# Nanobody substitutions at a ferredoxin interface

The starting design is a 122-residue nanobody set against a ferredoxin from the TACK group of archaea. Structures and outcomes alike are predictions from models, and none has been checked by experiment.

Target: MAISVDIKACSGCGTCELVCALKHFGVHNPRKSAIRIMPPTSDRPWNVPVVCRQCAKPKCAEECPVNAIYKAEGGVVLVDQESCIGCRACAEACPFGAIFFHPEVLSPIKCDLCGGEPECVKWCPTGALSLKNPLALGDEARQRTARAMTGVLR

Starting nanobody: QVQLVESGGGLVQAGGSLRLSCAASGSFRSIYSMGWYRQAPGKQRELVAVIKDSGSTYYADSVEGRSTISSDNAKNTVYLQLSSLKPEDTAVYYCNALVELLEHPGPHRRYWGQGTQVTVSS

Predicted structure:
Amino acid sequence: MAISVDIKACSGCGTCELVCALKHFGVHNPRKSAIRIMPPTSDRPWNVPVVCRQCAKPKCAEECPVNAIYKAEGGVVLVDQESCIGCRACAEACPFGAIFFHPEVLSPIKCDLCGGEPECVKWCPTGALSLKNPLALGDEARQRTARAMTGVLR
Amino acid sequence: QVQLVESGGGLVQAGGSLRLSCAASGSFRSIYSMGWYRQAPGKQRELVAVIKDSGSTYYADSVEGRSTISSDNAKNTVYLQLSSLKPEDTAVYYCNALVELLEHPGPHRRYWGQGTQVTVSS
């Protein structure tokens, strides 16, 4: 399972960042969130939620020198905080830029699906976030794009 | 389905050496890493050393230069050689392994041993 992102539905409200930080750190600090909204730019006029894709062959786990990052039951990629040395190699290895660090937190900040009930999905007001099977994520993204293109071409 | 058994702990005088062993048994497809952690009274458990299936090793700063982690893959056993022991090395030493089970391929599972006491007298 992984968080599916419908970019066209995202309003950029930041509710997902807030609830993620509250769930995992008990604070309102979006810099401690495992999902981050990349705001629009002149070349990209929409919001992009960036969150771990729960990869089948996670580069972050491969590059971890102490194997603190591993694939657990249900395909979720987890970080063992007791093993982590804080080297940040995982953030450099992630092809999606979905692993974050905060000065107050030794271990990486990465989505763990909240144990199967993700707060970001629960509280997303537009339904832009959902919990999906990783194998279906590419097909879902292609279908969303096709539907959006149909609306645009009209 | 995986059991880790530590051995080799005991009482040692400061400046001495000790070799810890951890044997893994059970129905596993592969071992991705094995490592040693320790916990002194009143302290959090801390990483000591890790060896990955690639042969790559990592050592905590507190034991760098005084320890060697090695493996015997035929016996699924990892060793930690500690030398120049200090009273602050006194702790329960735990073995840890990250494995993929034979009957359940895909997920990695982390297993812990029950620990072996190391006491370094001054």
């Amino acid at each position: 399972m992984a968080i599916s992102v419908d970019i066209k539905a995202c309003s950029g409200c930041g509710t997902c960042e807030l609830v993620c930080a509250l769930k995992h750190f008990g604070v309102h600090n979006p810099r401690k969130s495992a999902i981050r909204i990349m705001p629009p730019t002149s070349d990209r006029p929409w919001n992009v939620p960036v969150v771990c894709r729960q990869c089948a062959k996670p580069k972050c786990a491969e590059e971890c020198p102490v194997n603190a990052i591993y694939k657990a039951e249900g395909g979720v990629v987890l970080v063992d905080q007791e093993s982590c040395i804080g080297c940040r190699a995982c953030a450099e290895a992630c092809p999606f830029g979905a692993i974050f660090f905060h000065p107050e937190v030794l271990s990486p900040i990465k989505c763990d699906l909240c144990g199967g009930e993700p707060e970001c999905v629960k509280w997303c007001p537009t339904g832009a976030l959902s919990l999906k099977n990783p194998l279906a994520l590419g097909d879902e993204a292609r279908q969303r794009t096709a539907r959006a293109m149909t609306g645009v071409l009209r | 389905q995986v059991q880790l058994v530590e051995s080799g702990g005991g009482l040692v005088q400061a400046g001495g050496s000790l070799r810890l062993s951890c044997a893994a048994s059970g129905s596993f497809r592969s071992i991705y890493s094995m490592g040693w952690y320790r916990q002194a009274p009143g302290k959090q458990r801390e990483l000591v050393a890790v060896i990955k299936d690639s042969g790559s090793t990592y050592y905590a700063d507190s034991v760098e230069g005084r320890s060697t982690i090695s493996s015997d893959n035929a016996k699924n056993t990892v060793y930690l050689q500690l030398s120049s022991l200090k009273p602050e090395d006194t702790a329960v030493y735990y073995c840890n392994a990250l494995v993929e089970l034979l009957e359940h391929p895909g997920p990695h599972r982390r297993y812990w041993g029950q620990g072996t006491q190391v006491t370094v007298s001054s």

Numbering is sequential along each chain, not by an antibody scheme. The nanobody's CDR1 and CDR2 meet the target loop from Cys64 to Asn67, with nearby framework residues reaching target Val66, Glu82 and Ser83. CDR3 lies along the target's Tyr70 to Glu73 stretch and also touches its Asn67 and Asp80.

Each variant is compared with the parent, the best design so far.

## Tyr58Val

Tyr58 in CDR2 packs against target Val66 and Ile85. What happens with valine there?

Prediction: The variant is a far poorer predicted binder, with no reliable placement on the target. Valine probably gives up packing without offering a polar contact in return. The parent stays.

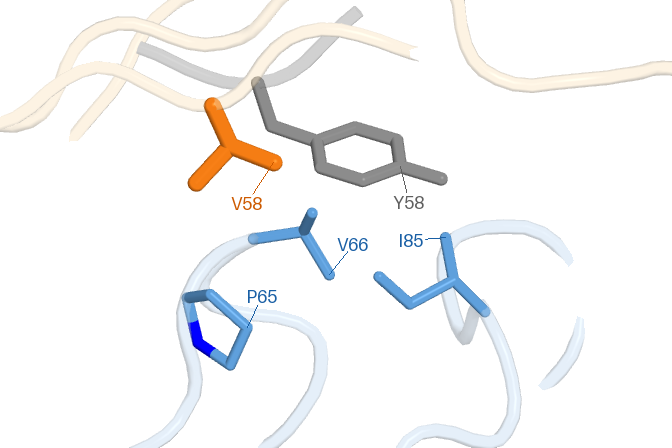
Tyr58Val near target Pro65, Val66 and Ile85, with the old side chain gray, the new one orange and the target's residues blue. Only one of the repeated predictions is pictured each time, with dashes for its possible hydrogen bonds; the description keeps to bonds found in a majority of the models.

## Arg109Leu and Arg110Ser

These CDR3 arginines form salt bridges, Arg109 with target Glu73 and Arg110 with target Asp80. Arg110 also hydrogen-bonds to the target's Asn67 backbone. How do two uncharged replacements fare?

Prediction: They are predicted to destabilize the complex greatly, leaving its arrangement uncertain. Losing both salt bridges is a plausible cause, though the substitutions cannot be judged separately. Neither is kept.

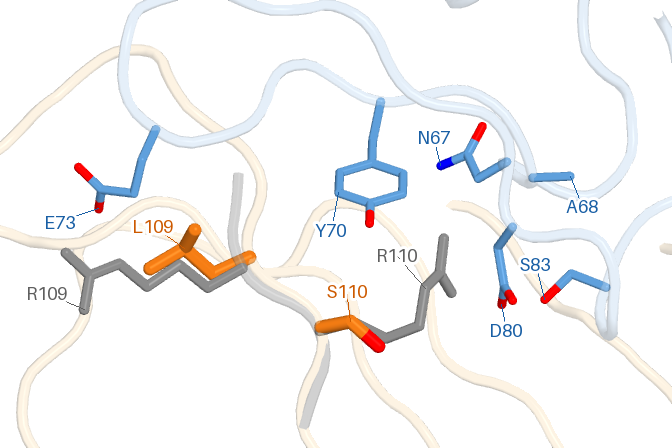
Arg109Leu and Arg110Ser laid onto the parent's pose, near target Asn67, Glu73 and Asp80.

## Leu98Met

Leu98 in CDR3 rests against target Asn67 and Tyr70. What does methionine do here?

Prediction: It gives a poorer predicted binder and is dropped. Met98 touches Tyr70 but not Asn67, and a few contacts gained elsewhere do not compensate. Branched leucine may fill this space better than a flexible, unbranched chain.

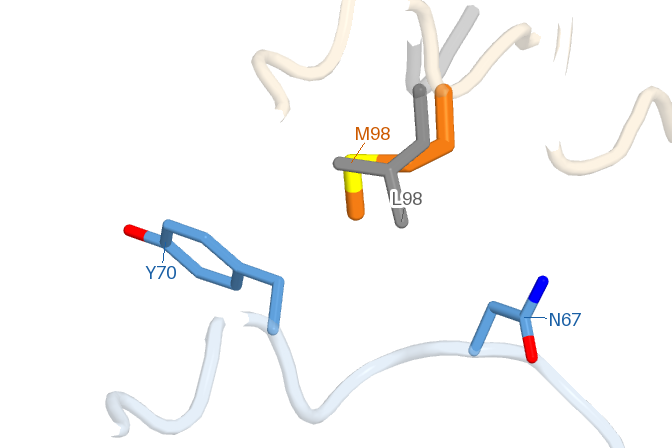
Leu98Met beside target Asn67 and Tyr70.

## Ser33Gly

Ser33 in CDR1 packs against target Asn67 and hydrogen-bonds to it. What follows from removing its side chain?

Prediction: The change is predicted to stabilize the complex, and this variant becomes the parent. Gly33 only grazes Asn67, while the nanobody's His108 gains a hydrogen bond to the target's Lys71 backbone. The serine's bond appears dispensable, and the binder may settle slightly differently without it.

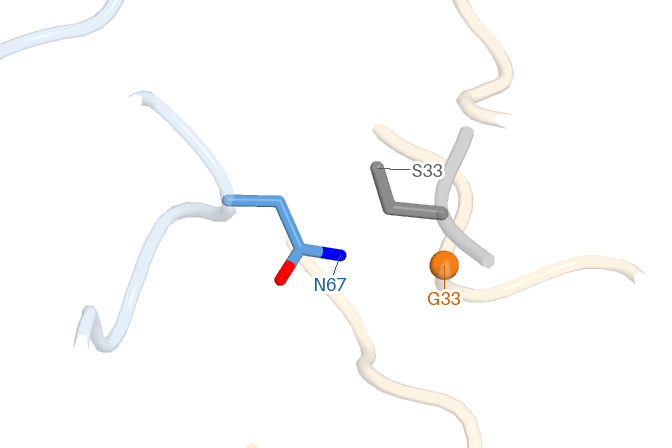
Ser33Gly beside target Asn67.

## Tyr58Ile and Arg110Tyr

Tyr58 covers target Val66 and Ile85, while Arg110 engages target Asp80 and the Asn67 backbone. How do isoleucine and tyrosine serve in their places?

Prediction: This is a much poorer predicted binder, with no dependable binding arrangement, and it is set aside. Isoleucine lacks the ring's reach and tyrosine cannot form a salt bridge, so either could be responsible.

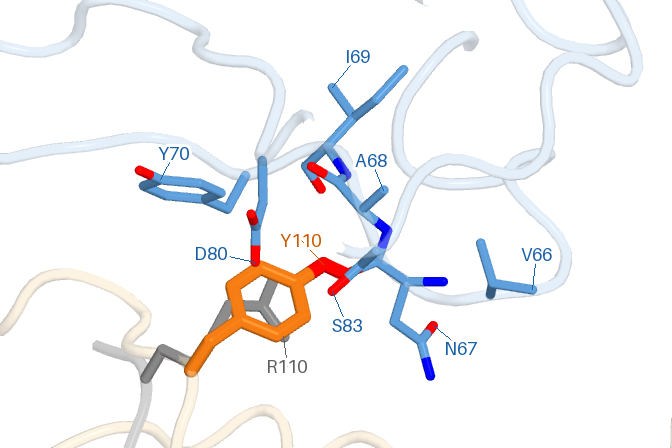
Arg110Tyr among target residues including Asn67, Tyr70 and Asp80.

## His104Lys

His104 in CDR3 hydrogen-bonds to target Glu73 in the starting design but has no stable target contact in the present parent. What does lysine bring?

Prediction: The substitution is predicted to destabilize the complex, so histidine stays. Lys104 finds no lasting partner either, and the contacts do not explain the decline.

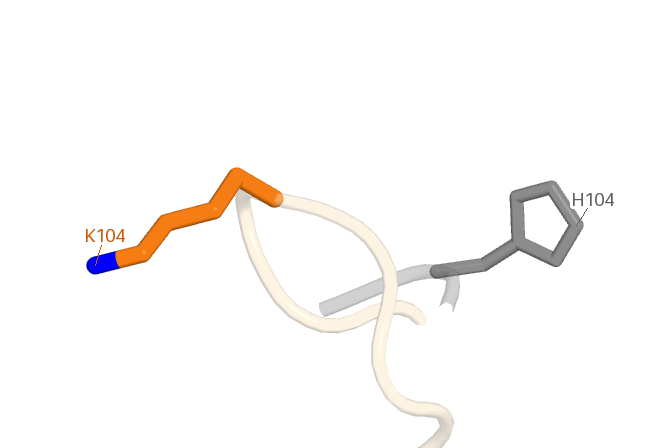
His104Lys, with the parent laid onto the new pose and no target residue close enough to draw.

## Pro107His

Pro107 in CDR3 lies against target Ala72 and Glu73. What is the effect of histidine?

Prediction: A better predicted binder results and becomes the parent. His107 spans the target from Lys71 to Gly75, and the nanobody's Leu101 now packs against Glu73. The nanobody's Tyr32 trades its backbone hydrogen bond to target Asn67 for packing. Wider coverage of the target's turn may contribute, as may releasing proline's constraint on the backbone.

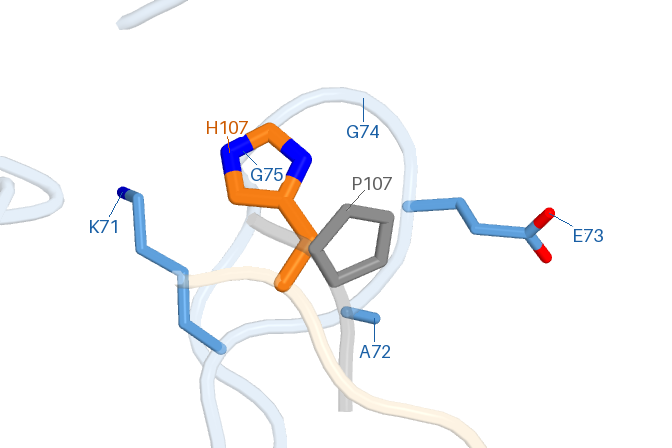
Pro107His along target Lys71 to Gly75.

## Val50Leu and Arg109Lys

Val50 in CDR2 touches target Val66, and Arg109 pairs with target Glu73. What do two conservative substitutions do?

Prediction: Predicted binding is about the same, and the parent stays. Leu50 still packs against Val66, but Lys109 holds no steady contact. That salt bridge may be expendable, unless the leucine masks its loss.

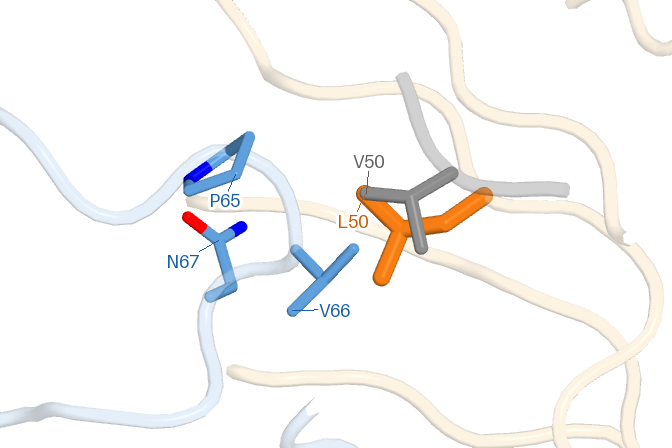
Val50Leu near target Pro65, Val66 and Asn67.

## Tyr58Ser and Gly106Arg

Tyr58 sits on target Val66 and Ile85, and Gly106 in CDR3 just brushes target Lys71. What if the first shrinks and the second grows?

Prediction: The pair is predicted to destabilize the complex severely and is discarded. Ser58 touches target Pro65 and hydrogen-bonds to its backbone but leaves Val66 and Ile85. Arg106 presses against target Lys57, another positive charge. Lost packing and charge repulsion could both contribute.

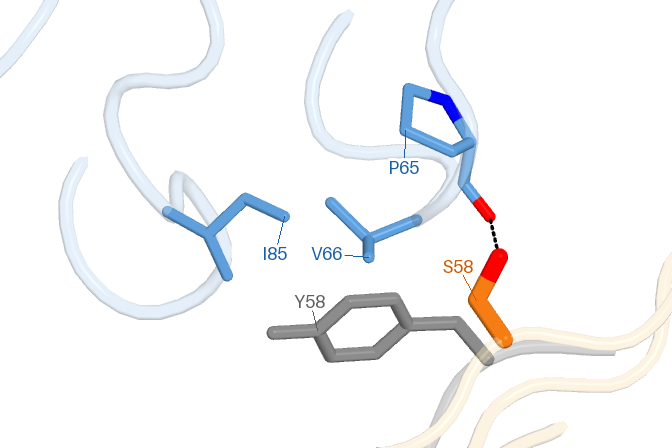
Tyr58Ser near target Pro65, Val66 and Ile85.

## Ile51Leu

Ile51 in CDR2 makes only glancing contact with target Asn67. How does its isomer compare?

Prediction: The variant is a comparable predicted binder and is not kept. Leu51 is just as marginal to the interface, which likely explains the small effect.

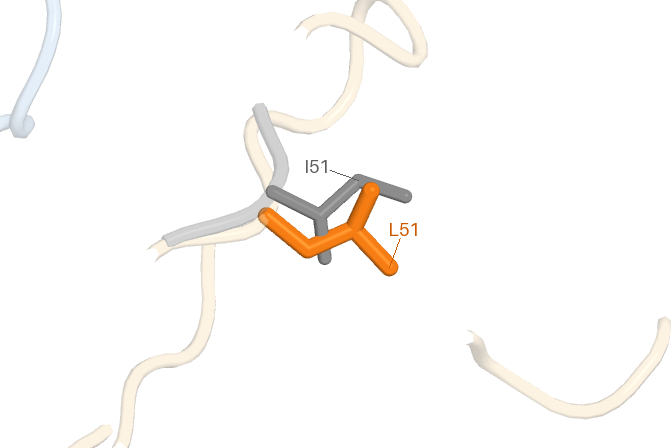
Ile51Leu, with no target residue close enough to draw.

## Leu101Pro and His107Tyr

In CDR3, Leu101 packs against target Glu73 and His107 covers target Lys71 to Gly75. What comes of proline and tyrosine together?

Prediction: They make a poorer predicted binder, so the parent stays. Pro101 hardly reaches Glu73, Tyr107 keeps most of the histidine's contacts, and the nanobody's His108 loses a hydrogen bond to the Lys71 backbone. Proline may distort CDR3, but this pair alone cannot establish that.

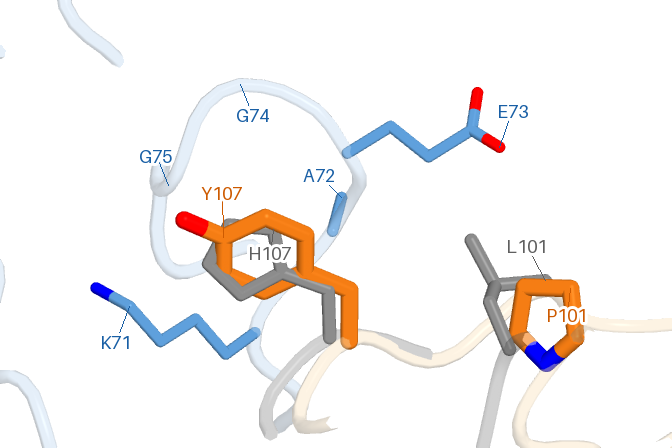
Leu101Pro and His107Tyr beside target Lys71 to Gly75.

## Tyr32Ser and His108Tyr

Tyr32 in CDR1 packs against target Asn67. His108 packs against target Tyr70 and hydrogen-bonds to the Lys71 backbone through both its side chain and its backbone. How do serine and tyrosine compare?

Prediction: Together they are predicted to stabilize the complex, giving a new parent. The Ser32 backbone hydrogen-bonds to Asn67. Tyr108 retains the Tyr70 packing and the backbone pairing with Lys71, though not the side-chain bond. The restored CDR1 bond or the larger ring could explain the gain, and neither is isolated.

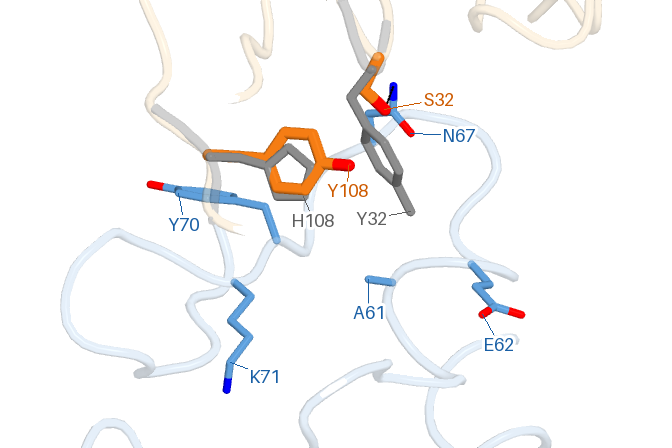
Tyr32Ser and His108Tyr near target Asn67, Tyr70 and Lys71.

## His107Arg

In this parent, His107 touches target Lys71, Ala72 and Glu73. What does arginine change?

Prediction: The complex is predicted to be about as stable, and histidine is retained. Arg107 adds packing with target Gly75 and a hydrogen bond to the Glu73 backbone, but its charge sits close to that of Lys71. These effects may cancel.

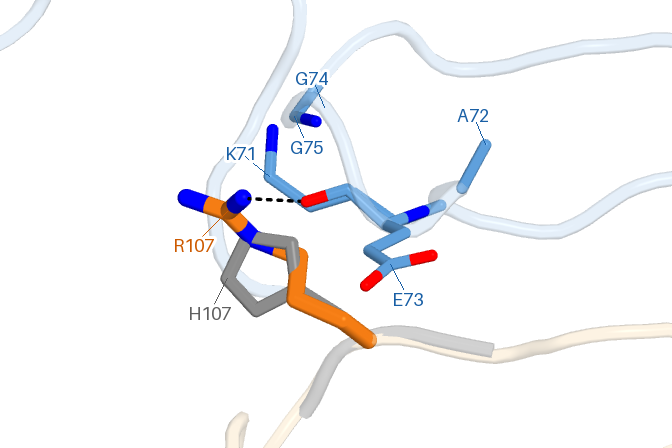
His107Arg along target Lys71 to Gly75.

## Tyr108Leu

Tyr108 lies against target Tyr70 and pairs its backbone with target Lys71. How does a nonaromatic side chain perform?

Prediction: Leucine is predicted to destabilize the complex and is not adopted. Both contacts persist, so their presence alone does not explain the result. A flat ring may simply fit Tyr70 better.

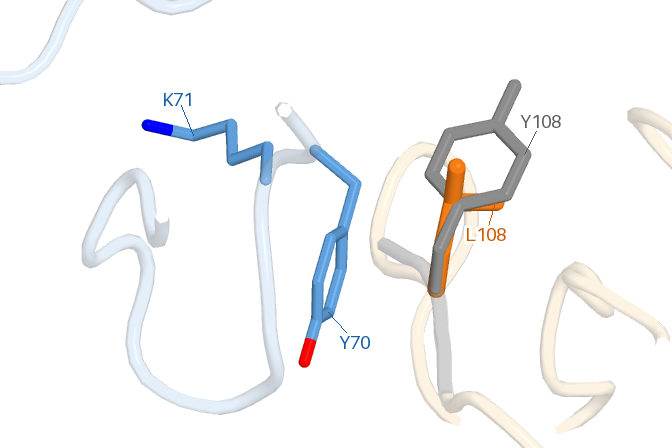
Tyr108Leu beside target Tyr70 and Lys71.

## Gly33Leu and Arg109Asn

Gly33 scarcely contacts target Asn67, while Arg109 forms its salt bridge with target Glu73. What do leucine and asparagine do?

Prediction: The variant is a similar predicted binder, and the parent stays. Leu33 packs against target Val66 and Asn67, Asn109 has no stable partner, and the framework's Arg45 and Trp112 lose their packing with target Glu82. Gains and losses may balance, but position 33 appears to have room for a larger residue.

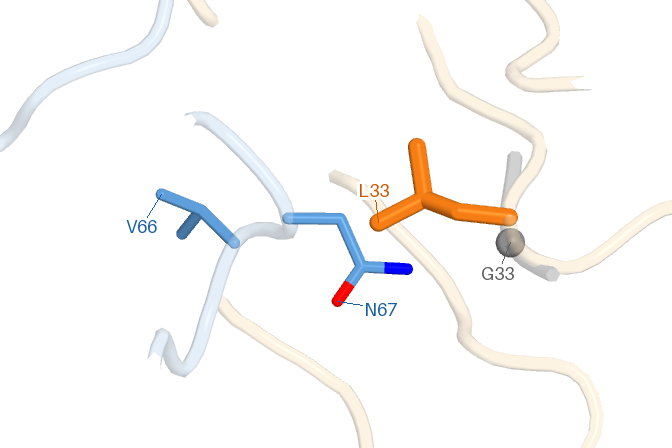
Gly33Leu beside target Val66 and Asn67.

## Leu98Phe

Leu98 contacts target Asn67 and Tyr70. What happens with an aromatic ring here?

Prediction: Phenylalanine gives a far poorer predicted binder that cannot be placed with confidence, so leucine remains. The ring may be too bulky. Together with the methionine result, this suggests that shape matters here beyond hydrophobicity.

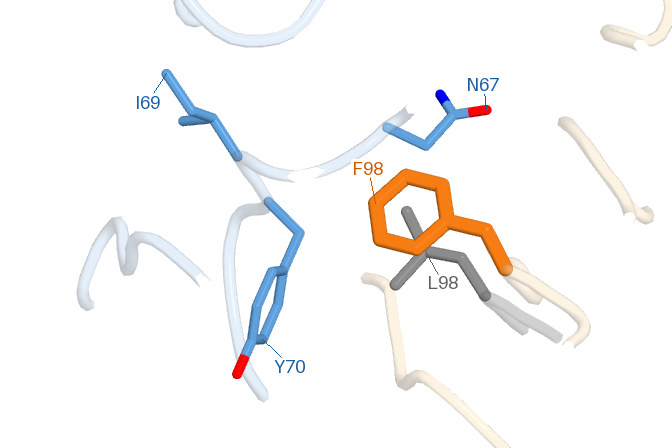
Leu98Phe near target Asn67, Ile69 and Tyr70.

## Tyr58Thr

Tyr58 still packs against target Val66 and Ile85. How does threonine fare?

Prediction: Predicted binding is essentially unchanged, and tyrosine is kept. Thr58 hydrogen-bonds to the target's Pro65 backbone and touches Val66, while the nanobody's Leu47 picks up Ile85. Threonine may compensate by combining a hydroxyl, which valine and isoleucine lack, with a methyl, which serine lacks. Those variants have other parents, however, and two carry a second substitution.

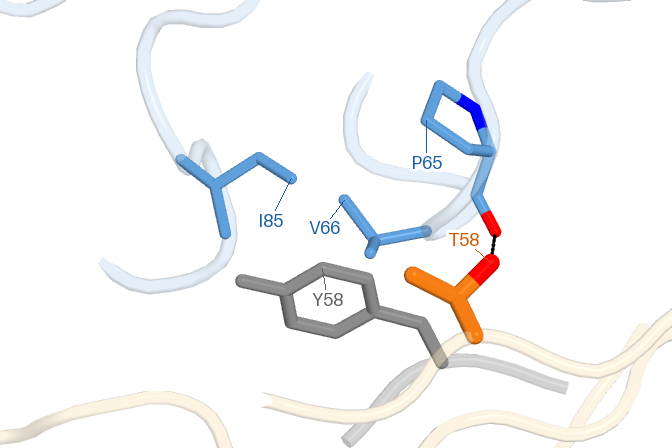
Tyr58Thr near target Pro65, Val66 and Ile85.

## His107Tyr

His107 rests on target Lys71, Ala72 and Glu73. What does tyrosine do on its own?

Prediction: It makes neither a better nor a poorer predicted binder, and the parent stays. Tyr107 keeps those contacts and adds target Gly75. This points to Leu101Pro as the likelier liability in the earlier pair, although the parent differs.

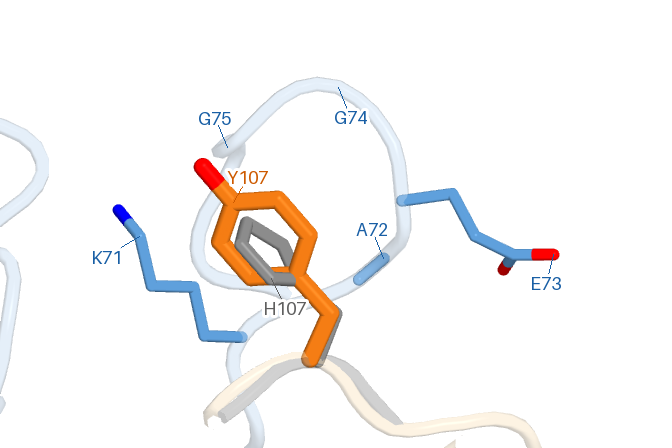
His107Tyr along target Lys71 to Gly75.

## The resulting design

The best design carries Tyr32Ser, Ser33Gly, Pro107His and His108Tyr. It is a far better predicted binder than the starting nanobody, and its interface is modelled with confidence.

Final nanobody: QVQLVESGGGLVQAGGSLRLSCAASGSFRSISGMGWYRQAPGKQRELVAVIKDSGSTYYADSVEGRSTISSDNAKNTVYLQLSSLKPEDTAVYYCNALVELLEHPGHYRRYWGQGTQVTVSS

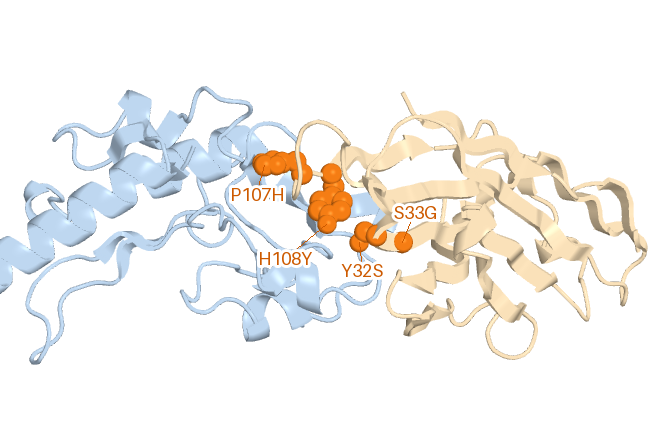
The final complex, with the target pale blue, the binder pale orange and the side chains that differ from the start as orange spheres.

## What the predictions favor

Around the target's Val66 and Asn67, the predictions favor Leu98, which also meets target Tyr70, and either tyrosine or threonine at binder position 58. Glycine is preferred to serine at 33, and the best design's Ser32 bonds to Asn67 through its backbone.

Along target Tyr70 to Glu73, they favor an aromatic residue at 108, with its backbone paired to Lys71. Histidine is preferred to proline at 107, where arginine and tyrosine do about as well.

Arg110 appears worth keeping opposite target Asp80, although it is only ever replaced alongside another residue. Arg109 seems more negotiable. Framework residues Tyr37, Arg45, Leu47 and Trp112 contact target Val66, Glu82 and Ser83, but no variant tests alternatives.

The predictions disfavor valine at 58, methionine or phenylalanine at 98, lysine at 104 and leucine at 108. On evidence from pairs only, they also caution against proline at 101 and against arginine at 106, near the target's Lys57.